# Fitting a minibinder to a GIY-YIG domain protein

Loops pose an awkward chemical problem for a binder. Their exposed backbone needs hydrogen-bond partners to replace water, while the nonpolar side chains alongside favor a greasy cover. The site considered here, on a GIY-YIG domain-containing protein from Mastigocoleus, combined a proline-rich N-terminal loop with a nearby strand and helix. All structures and binding changes below came from computation, not from experiment.

Target sequence: MIVPKAVKPKLLPSIRLDNLEKLPEIAAIYFVLNDKEEVLYIGKTENIKQKWNSNAKQELLKVTRNAIITYFPVASADSLNQIETTLIKWFKPEYNVTEKNDCQFR

Starting binder: DEEEEEEEEEFSEAEQELYTRAALRAQSTIARRAKRLSRKEIRSLIRRIVAVFRKRNPGFDEAYLEQLYYIALFIIEVARKNQ

Computed backbone of the complex, before any changes:
Amino acid sequence: MIVPKAVKPKLLPSIRLDNLEKLPEIAAIYFVLNDKEEVLYIGKTENIKQKWNSNAKQELLKVTRNAIITYFPVASADSLNQIETTLIKWFKPEYNVTEKNDCQFR
Amino acid sequence: DEEEEEEEEEFSEAEQELYTRAALRAQSTIARRAKRLSRKEIRSLIRRIVAVFRKRNPGFDEAYLEQLYYIALFIIEVARKNQ
């Protein structure tokens, strides 16, 4: 079994904040990285292109000004919850473990 | 000095499409067979799928293909635990 430590989020398809509309219409797990390639947030979506409306982009700016979104596609949406949970437990990103739930782009 | 090329690379739409197709194909193909295969056989099958992709797309960055392999294996193992 591959442990998530072999997964390097910066070596995944990537899109800058200004170009989020270029994302494909797929179910995916995504990572929000800062300019130091630190994982700030991990999320899931059934459609990564449609996720990033105006409000979601504003929430990204609260996390970091220079957000980079990386992602991998997931063939079965039924697996999204368990994949996300496993990765959050492994990476423990600051914005996933913050108790105040200030982010709304989930 | 090539180390000064710190361009924050983002994927073109074409590169995103290629990666997405390869990743979804690997996940779907192996999910069909994973119940009958040992972990070693699953790794071998994923490795062969990635090798075919590499041969068809020789200019694609090898580091991203390595991640495709690890991600596909991880996803398949998570899916198996839900069965």

The 83-residue minibinder met the target through its acidic N-terminal loop and helices 1 and 3. Every mutation was in the binder, and each mutant was built on and compared with the template, meaning the best design so far.

## 1. E7S and F11D

In the binder's loop, Glu7 grazed target Arg16, while Phe11 lay against target Leu12 and Pro13 and shared a backbone hydrogen bond with Ser14. Computed binding held about level, and the template stayed. Neither new residue kept a steady contact, and neighboring hydrogen bonds disappeared. A new salt bridge from binder Glu13 to target Lys22 may have compensated.

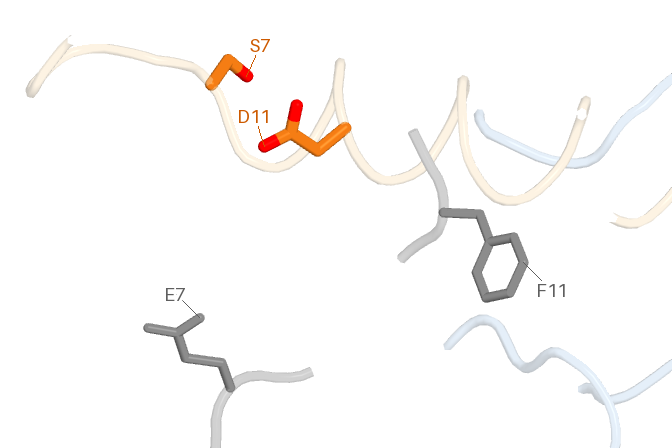
F11D and E7S, with the old binder overlaid on the new pose, old side chains gray and new ones orange; no target residue, otherwise blue, is near enough to appear. Each close-up shows one of several predicted models, with close polar atoms joined by dashes; the text counts only contacts that most of the models share.

## 2. E10W and Q27I

Binder Glu10 hydrogen-bonded to target Asn19 and the Arg16 backbone, and Gln27, in helix 1, to the backbone of target Pro73 and Ala75. The mutant was predicted to impair binding severely and was discarded. Trp10 rested on target Lys10, and Ile27 only brushed the old partners. Lost hydrogen bonds were a plausible cost at either position.

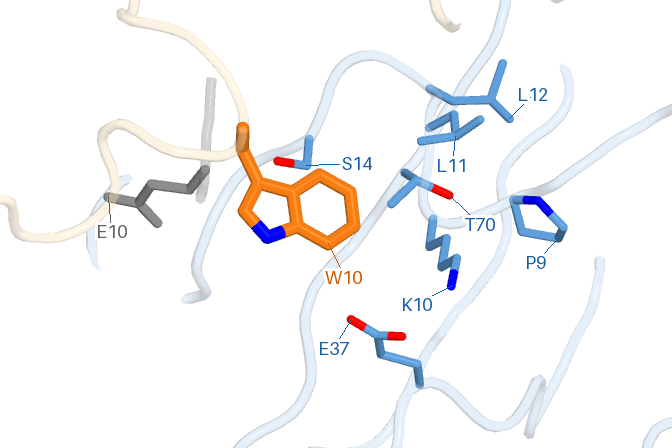
E10W beside target Lys10, Leu11 and Leu12, with the old binder overlaid on the new pose.

## 3. E8V and I71T

Glu8, in the binder's loop, scarcely reached target Arg16; Ile71, in helix 3, touched target Val7, Leu12 and Phe72. Computed binding went up, making this mutant the template. Val8 nestled against target Lys10, Glu37 and Ile68, with a backbone hydrogen bond to Glu37, while Thr71 gave up Leu12. Removing a negative charge near Glu37 may have helped, though neither mutation was tested alone.

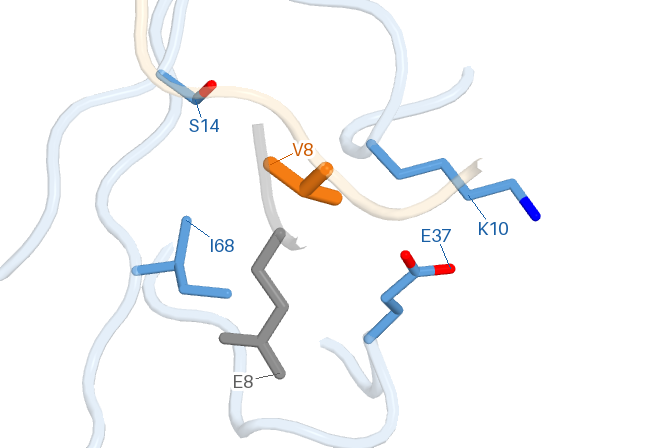
E8V among target Lys10, Glu37 and Ile68, with the old binder overlaid on the new pose.

## 4. F11M and Y19W

Binder Phe11 and helix 1's Tyr19 both leaned on target Pro13, and Phe11 still bonded to the Ser14 backbone. The pair was predicted to improve binding, and both mutations entered the template. Met11 covered target Leu12 and Pro13, and Trp19 spanned these and Phe72. Broader nonpolar burial probably outweighed the lost backbone bond and Val8's move from its earlier partners to target Leu11.

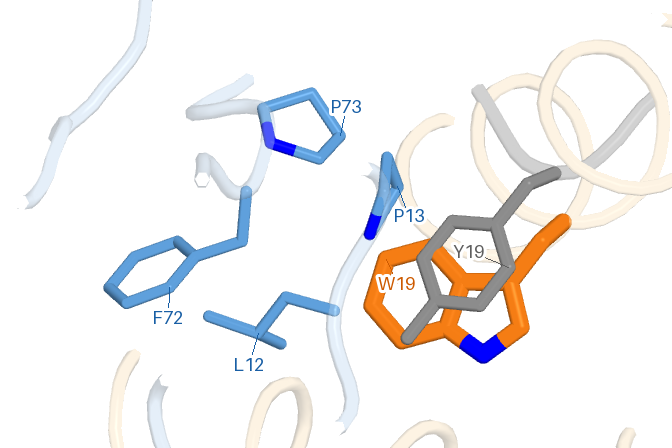
Y19W with target Leu12, Pro13, Phe72 and Pro73.

## 5. Y64H and V78T

On binder helix 3, Tyr64 touched target Leu11, and Val78 touched target Gln82 and Ile83. Predicted binding barely moved, so neither mutation was kept. Both replacements preserved those contacts, and His64 added a hydrogen bond to the Leu11 backbone. Such a bond may merely have replaced one to water.

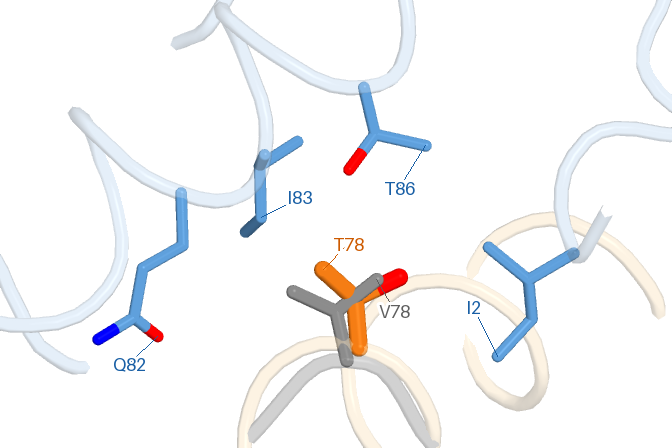
V78T near target Gln82, Ile83 and Thr86.

## 6. E5D and F74L

Glu5, in the binder's loop, sat near the like-charged target Glu37. Phe74, in helix 3, occupied a largely nonpolar patch of target Ile2, Pro4, Val7, Ile83, Thr86 and Leu87. The template remained, as computed binding was essentially unchanged. Asp5 preserved the charge pairing, and Leu74 retained only Leu87, suggesting that the ring's full reach was dispensable.

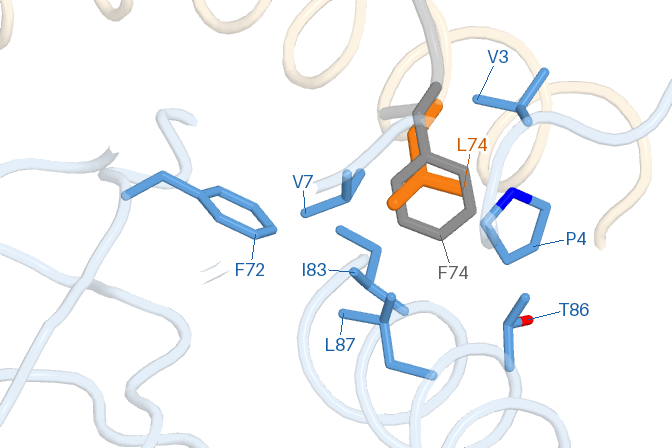
F74L amid target Pro4, Val7, Ile83 and Leu87.

## 7. A31L and V78T

Ala31, in binder helix 1, had no stable partner, while Val78 lay on target Gln82 and Ile83. No real change in binding was predicted, and the mutant was set aside. Leu31 found no partner either. Thr78 kept valine's contacts, presumably because the two have nearly the same shape.

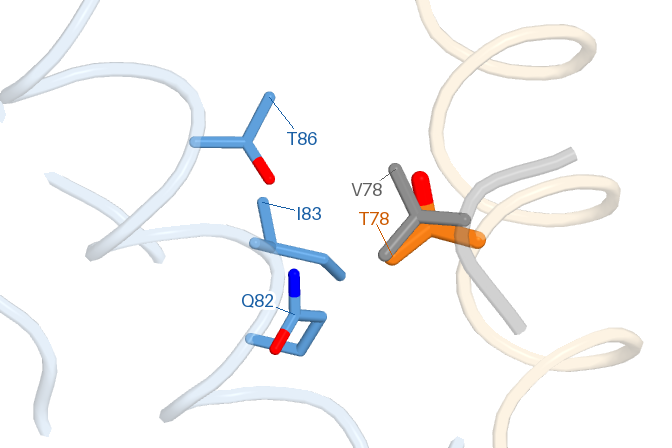
V78T alongside target Gln82, Ile83 and Thr86.

## 8. T20V and F74L

Thr20, in binder helix 1, touched target Pro73, and Phe74 filled its nonpolar patch. Computed binding stayed about the same, as did the template. Val20 added target Pro13 and Tyr71, while Leu74 again held only Leu87. Since F74L had also appeared in an earlier neutral mutant, valine's extra contacts probably added little.

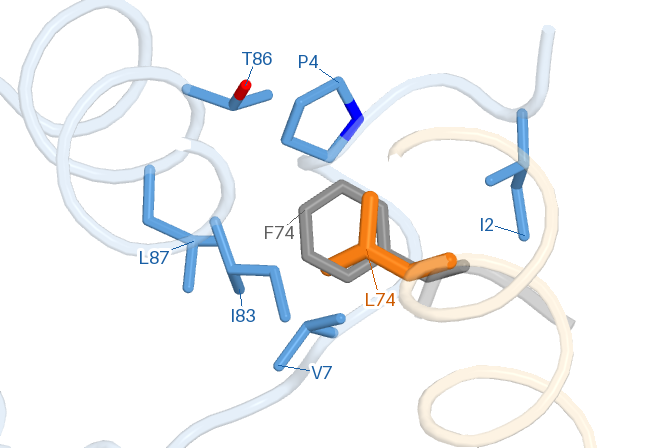
F74L facing target Ile2, Pro4, Ile83 and Leu87.

## 9. Y64F and I75V

Binder Tyr64 rested on target Leu11, and Ile75, in helix 3, on target Phe72 and Ile83. The mutations were predicted to make little difference and were dropped. Phe64 and Val75 kept those partners, with Val75 also touching target Val74. Apparently neither the hydroxyl nor the extra methyl group was essential.

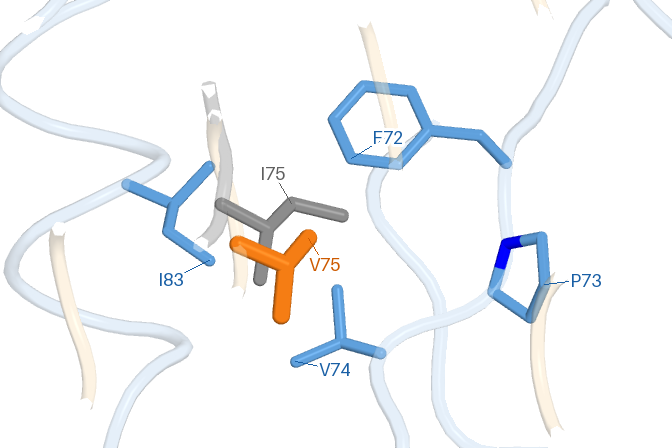
I75V with target Phe72, Val74 and Ile83.

## 10. Q27I and K81M

Binder Gln27 bonded to the backbone of target Pro73 and Ala75, and Lys81, late in helix 3, touched target Met1. Computed binding went down sharply, leaving the template in place. Neither replacement held a steady contact, and the salt bridge from binder Glu13 to target Lys22 vanished. Q27I had now featured in two large declines, implicating the lost amide, although it was never isolated.

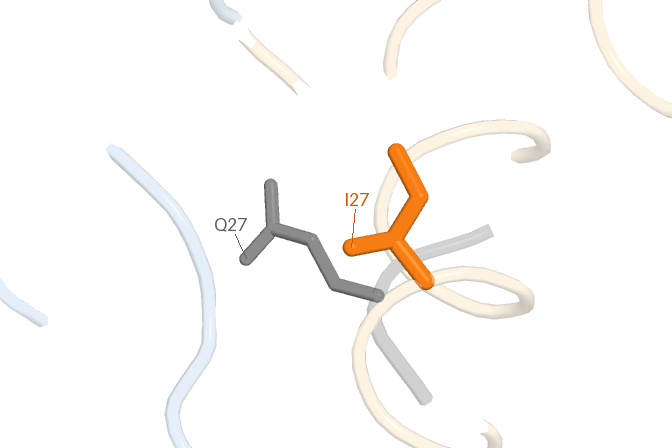
Q27I, with the old binder overlaid on the new pose and no target residue near enough to draw.

## 11. F74I and E77D

Binder Phe74 covered its patch, with Glu77 one helical turn away against target Ile2. This mutant left predicted binding roughly level and was not adopted. Ile74 touched only target Val7, and Asp77 hydrogen-bonded to the Ile2 backbone. Another smaller hydrophobe thus seemed acceptable at 74, though the new bond could have masked a cost.

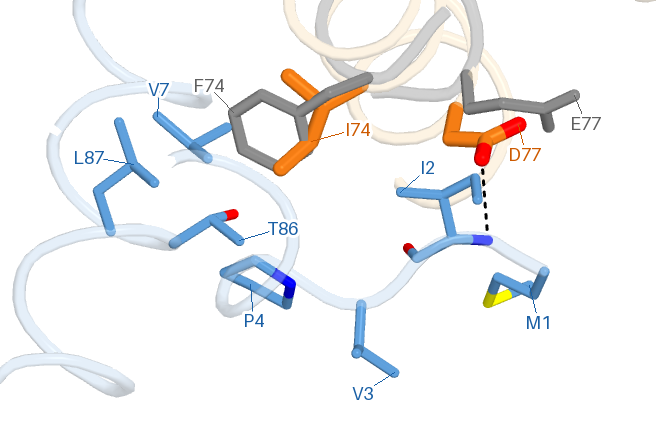
F74I and E77D near target Ile2, Pro4, Val7 and Leu87.

## 12. M11V and T20Y

Binder Met11 lay over target Leu12 and Pro13, and Thr20 against target Pro73. A large drop in computed binding ruled the mutant out. Val11 lost steady contact, Tyr20 met target Pro24 and Ile26 instead, and binder Trp19 left target Leu12. Because Asp11 had been tolerated without contacts, albeit in an earlier template, tyrosine's bulk was the likelier cause.

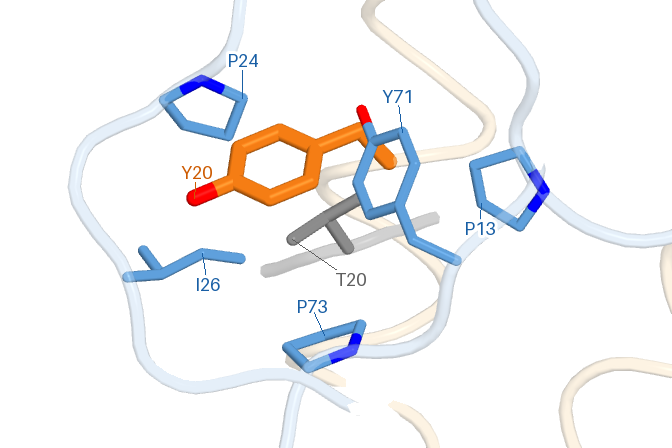
T20Y among target Pro24, Ile26 and Pro73.

## 13. Q16E and F74R

Gln16, in binder helix 1, touched target Pro13 and bonded to the Ser14 backbone; Phe74 sat in its patch. These mutations were predicted to impair binding greatly and were rejected. The binder shifted, with Arg74 touching only target Phe72. Glu16 formed a salt bridge to target Arg16, but binder Glu10 lost its own to that residue. Either new charge could have been costly to strip of water.

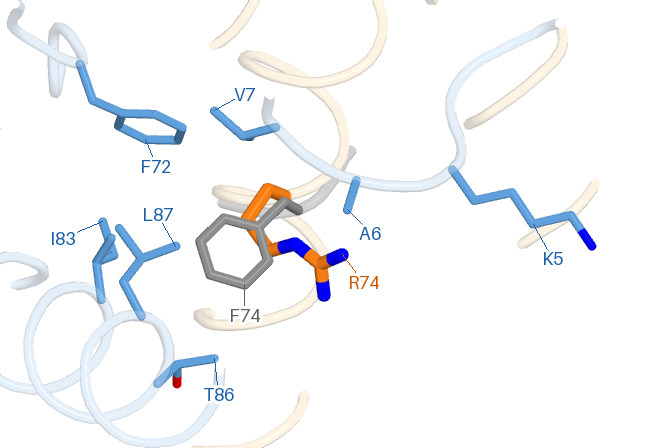
F74R near target Val7, Phe72, Ile83 and Leu87.

## 14. Y70F and N82T

In binder helix 3, Tyr70 touched target Ala6, and Asn82 touched target Gln82. Binding was computed to be much the same, so the template stood. Phe70 and Thr82 kept the same partners, suggesting that simple packing sufficed at both places.

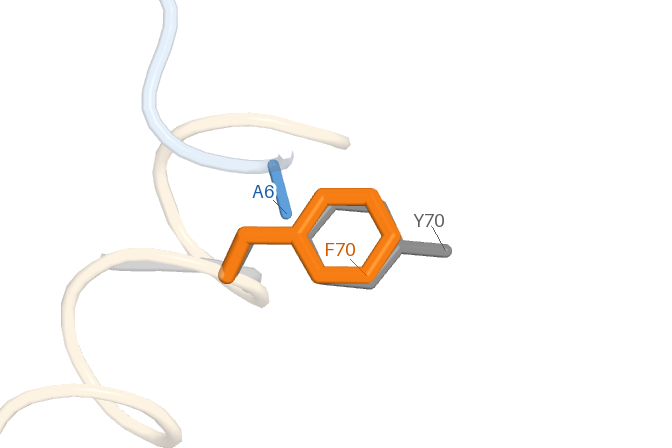
Y70F beside target Ala6.

## 15. Q16E and W19Y

Binder Gln16 engaged target Pro13 and Ser14, while Trp19 bridged target Leu12, Pro13 and Phe72. Computed binding went down steeply, and the mutant was abandoned. Tyr19 reached only Pro13, and Glu16 again paired with target Arg16. The smaller ring, the charge beside a nonpolar surface, or both may have been responsible; the salt bridge did not rescue the design.

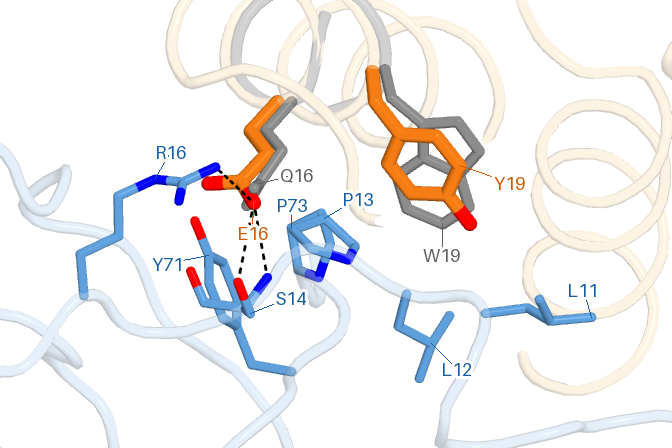
Q16E and W19Y with target Leu12, Pro13, Ser14 and Arg16.

## 16. L24I and Y64R

Leu24, in binder helix 1, touched target Pro73 and Ala75, and Tyr64 touched target Leu11. With predicted binding nearly unaltered, the template was retained. Ile24 kept only Pro73, while Arg64 lay against Leu11 and bonded to its backbone. Having accepted histidine, phenylalanine and arginine, position 64 was probably partly open to solvent.

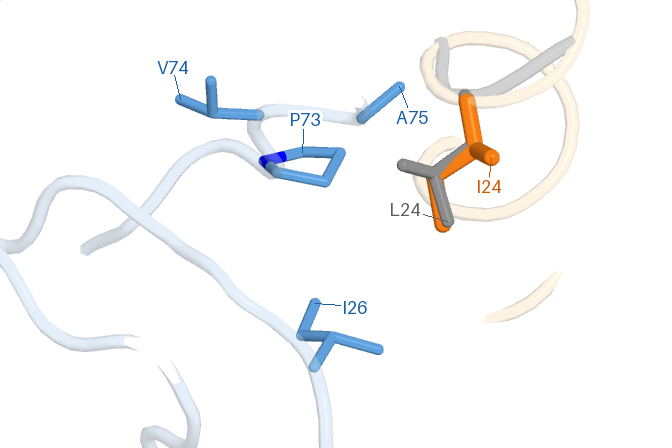
L24I near target Ile26, Pro73 and Ala75.

## 17. F74D and V78W

Binder Phe74 spanned its patch, next to Val78 on target Gln82 and Ile83. The combination was predicted to impair binding and was not carried forward. Asp74 only skimmed target Ile2, Val3 and Val7, while Trp78 added target Thr86. A carboxylate likely suited this greasy surface poorly, although tryptophan's bulk may have contributed.

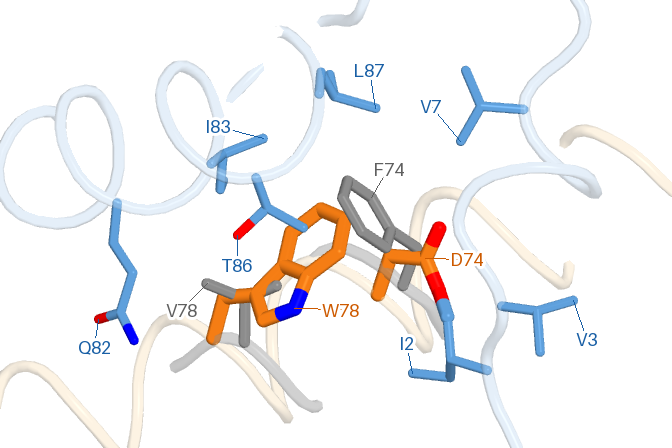
F74D and V78W near target Ile2, Val7, Gln82 and Ile83.

## 18. Q16S and F74L

Binder Gln16 contacted target Pro13 and the Ser14 backbone, and Phe74 its usual patch. Computed binding showed no clear change, and the template was kept. Ser16 held Pro13 without the hydrogen bond, and Leu74 touched target Ile2 and Leu87. That bond therefore looked expendable, hinting that any harm from glutamate at 16 came from its charge.

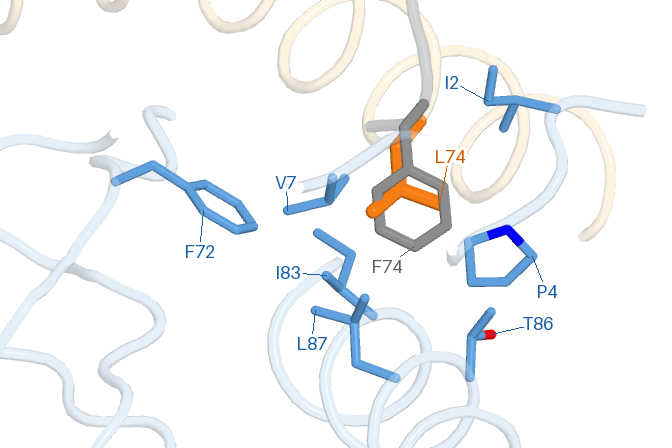
F74L with target Ile2, Phe72, Ile83 and Leu87.

## What the predictions favor at this site

The best design was mutant 4, carrying E8V, I71T, F11M and Y19W. It was predicted to bind far better than the starting binder, with a confidently modelled interface.

Final binder: DEEEEEEVEEMSEAEQELWTRAALRAQSTIARRAKRLSRKEIRSLIRRIVAVFRKRNPGFDEAYLEQLYYTALFIIEVARKNQ

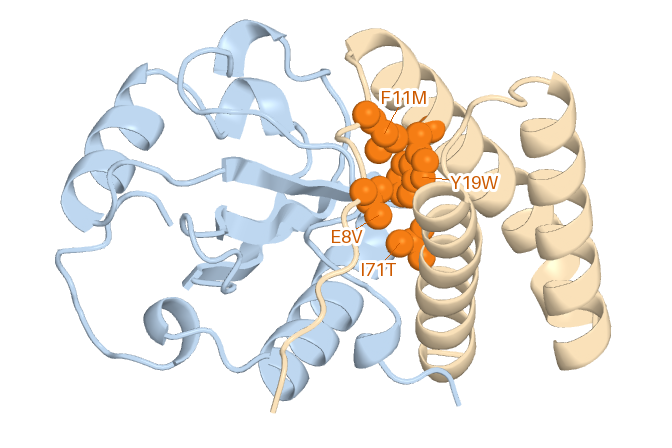
The final complex, with the target pale blue, the binder pale orange and side chains changed from the start as orange spheres.

The predictions favored nonpolar cover over target Leu12, Pro13 and Phe72, supplied by binder Trp19 with Met11 alongside. They also favored a hydrophobe at binder position 74, where phenylalanine, leucine and isoleucine all served. Val8 and Thr71 arrived together, so their separate worth remained unknown.

Among the binder's polar residues, Gln27 appeared most worth preserving, its amide satisfying the backbone of target Pro73 and Ala75. Gln67 similarly engaged target Ala6 and Lys8 but was never varied. Position 16 accepted neutral glutamine or serine, position 20 compact threonine or valine, and positions 64, 70, 75, 78 and 82 tolerated modest substitutions.

The features to avoid, each inferred from paired mutations, were isoleucine at 27, tyrosine at 20, glutamate at 16 and a charge at 74. Overall, the predictions favored keeping charges off the target's nonpolar patches and an amide against its exposed backbone.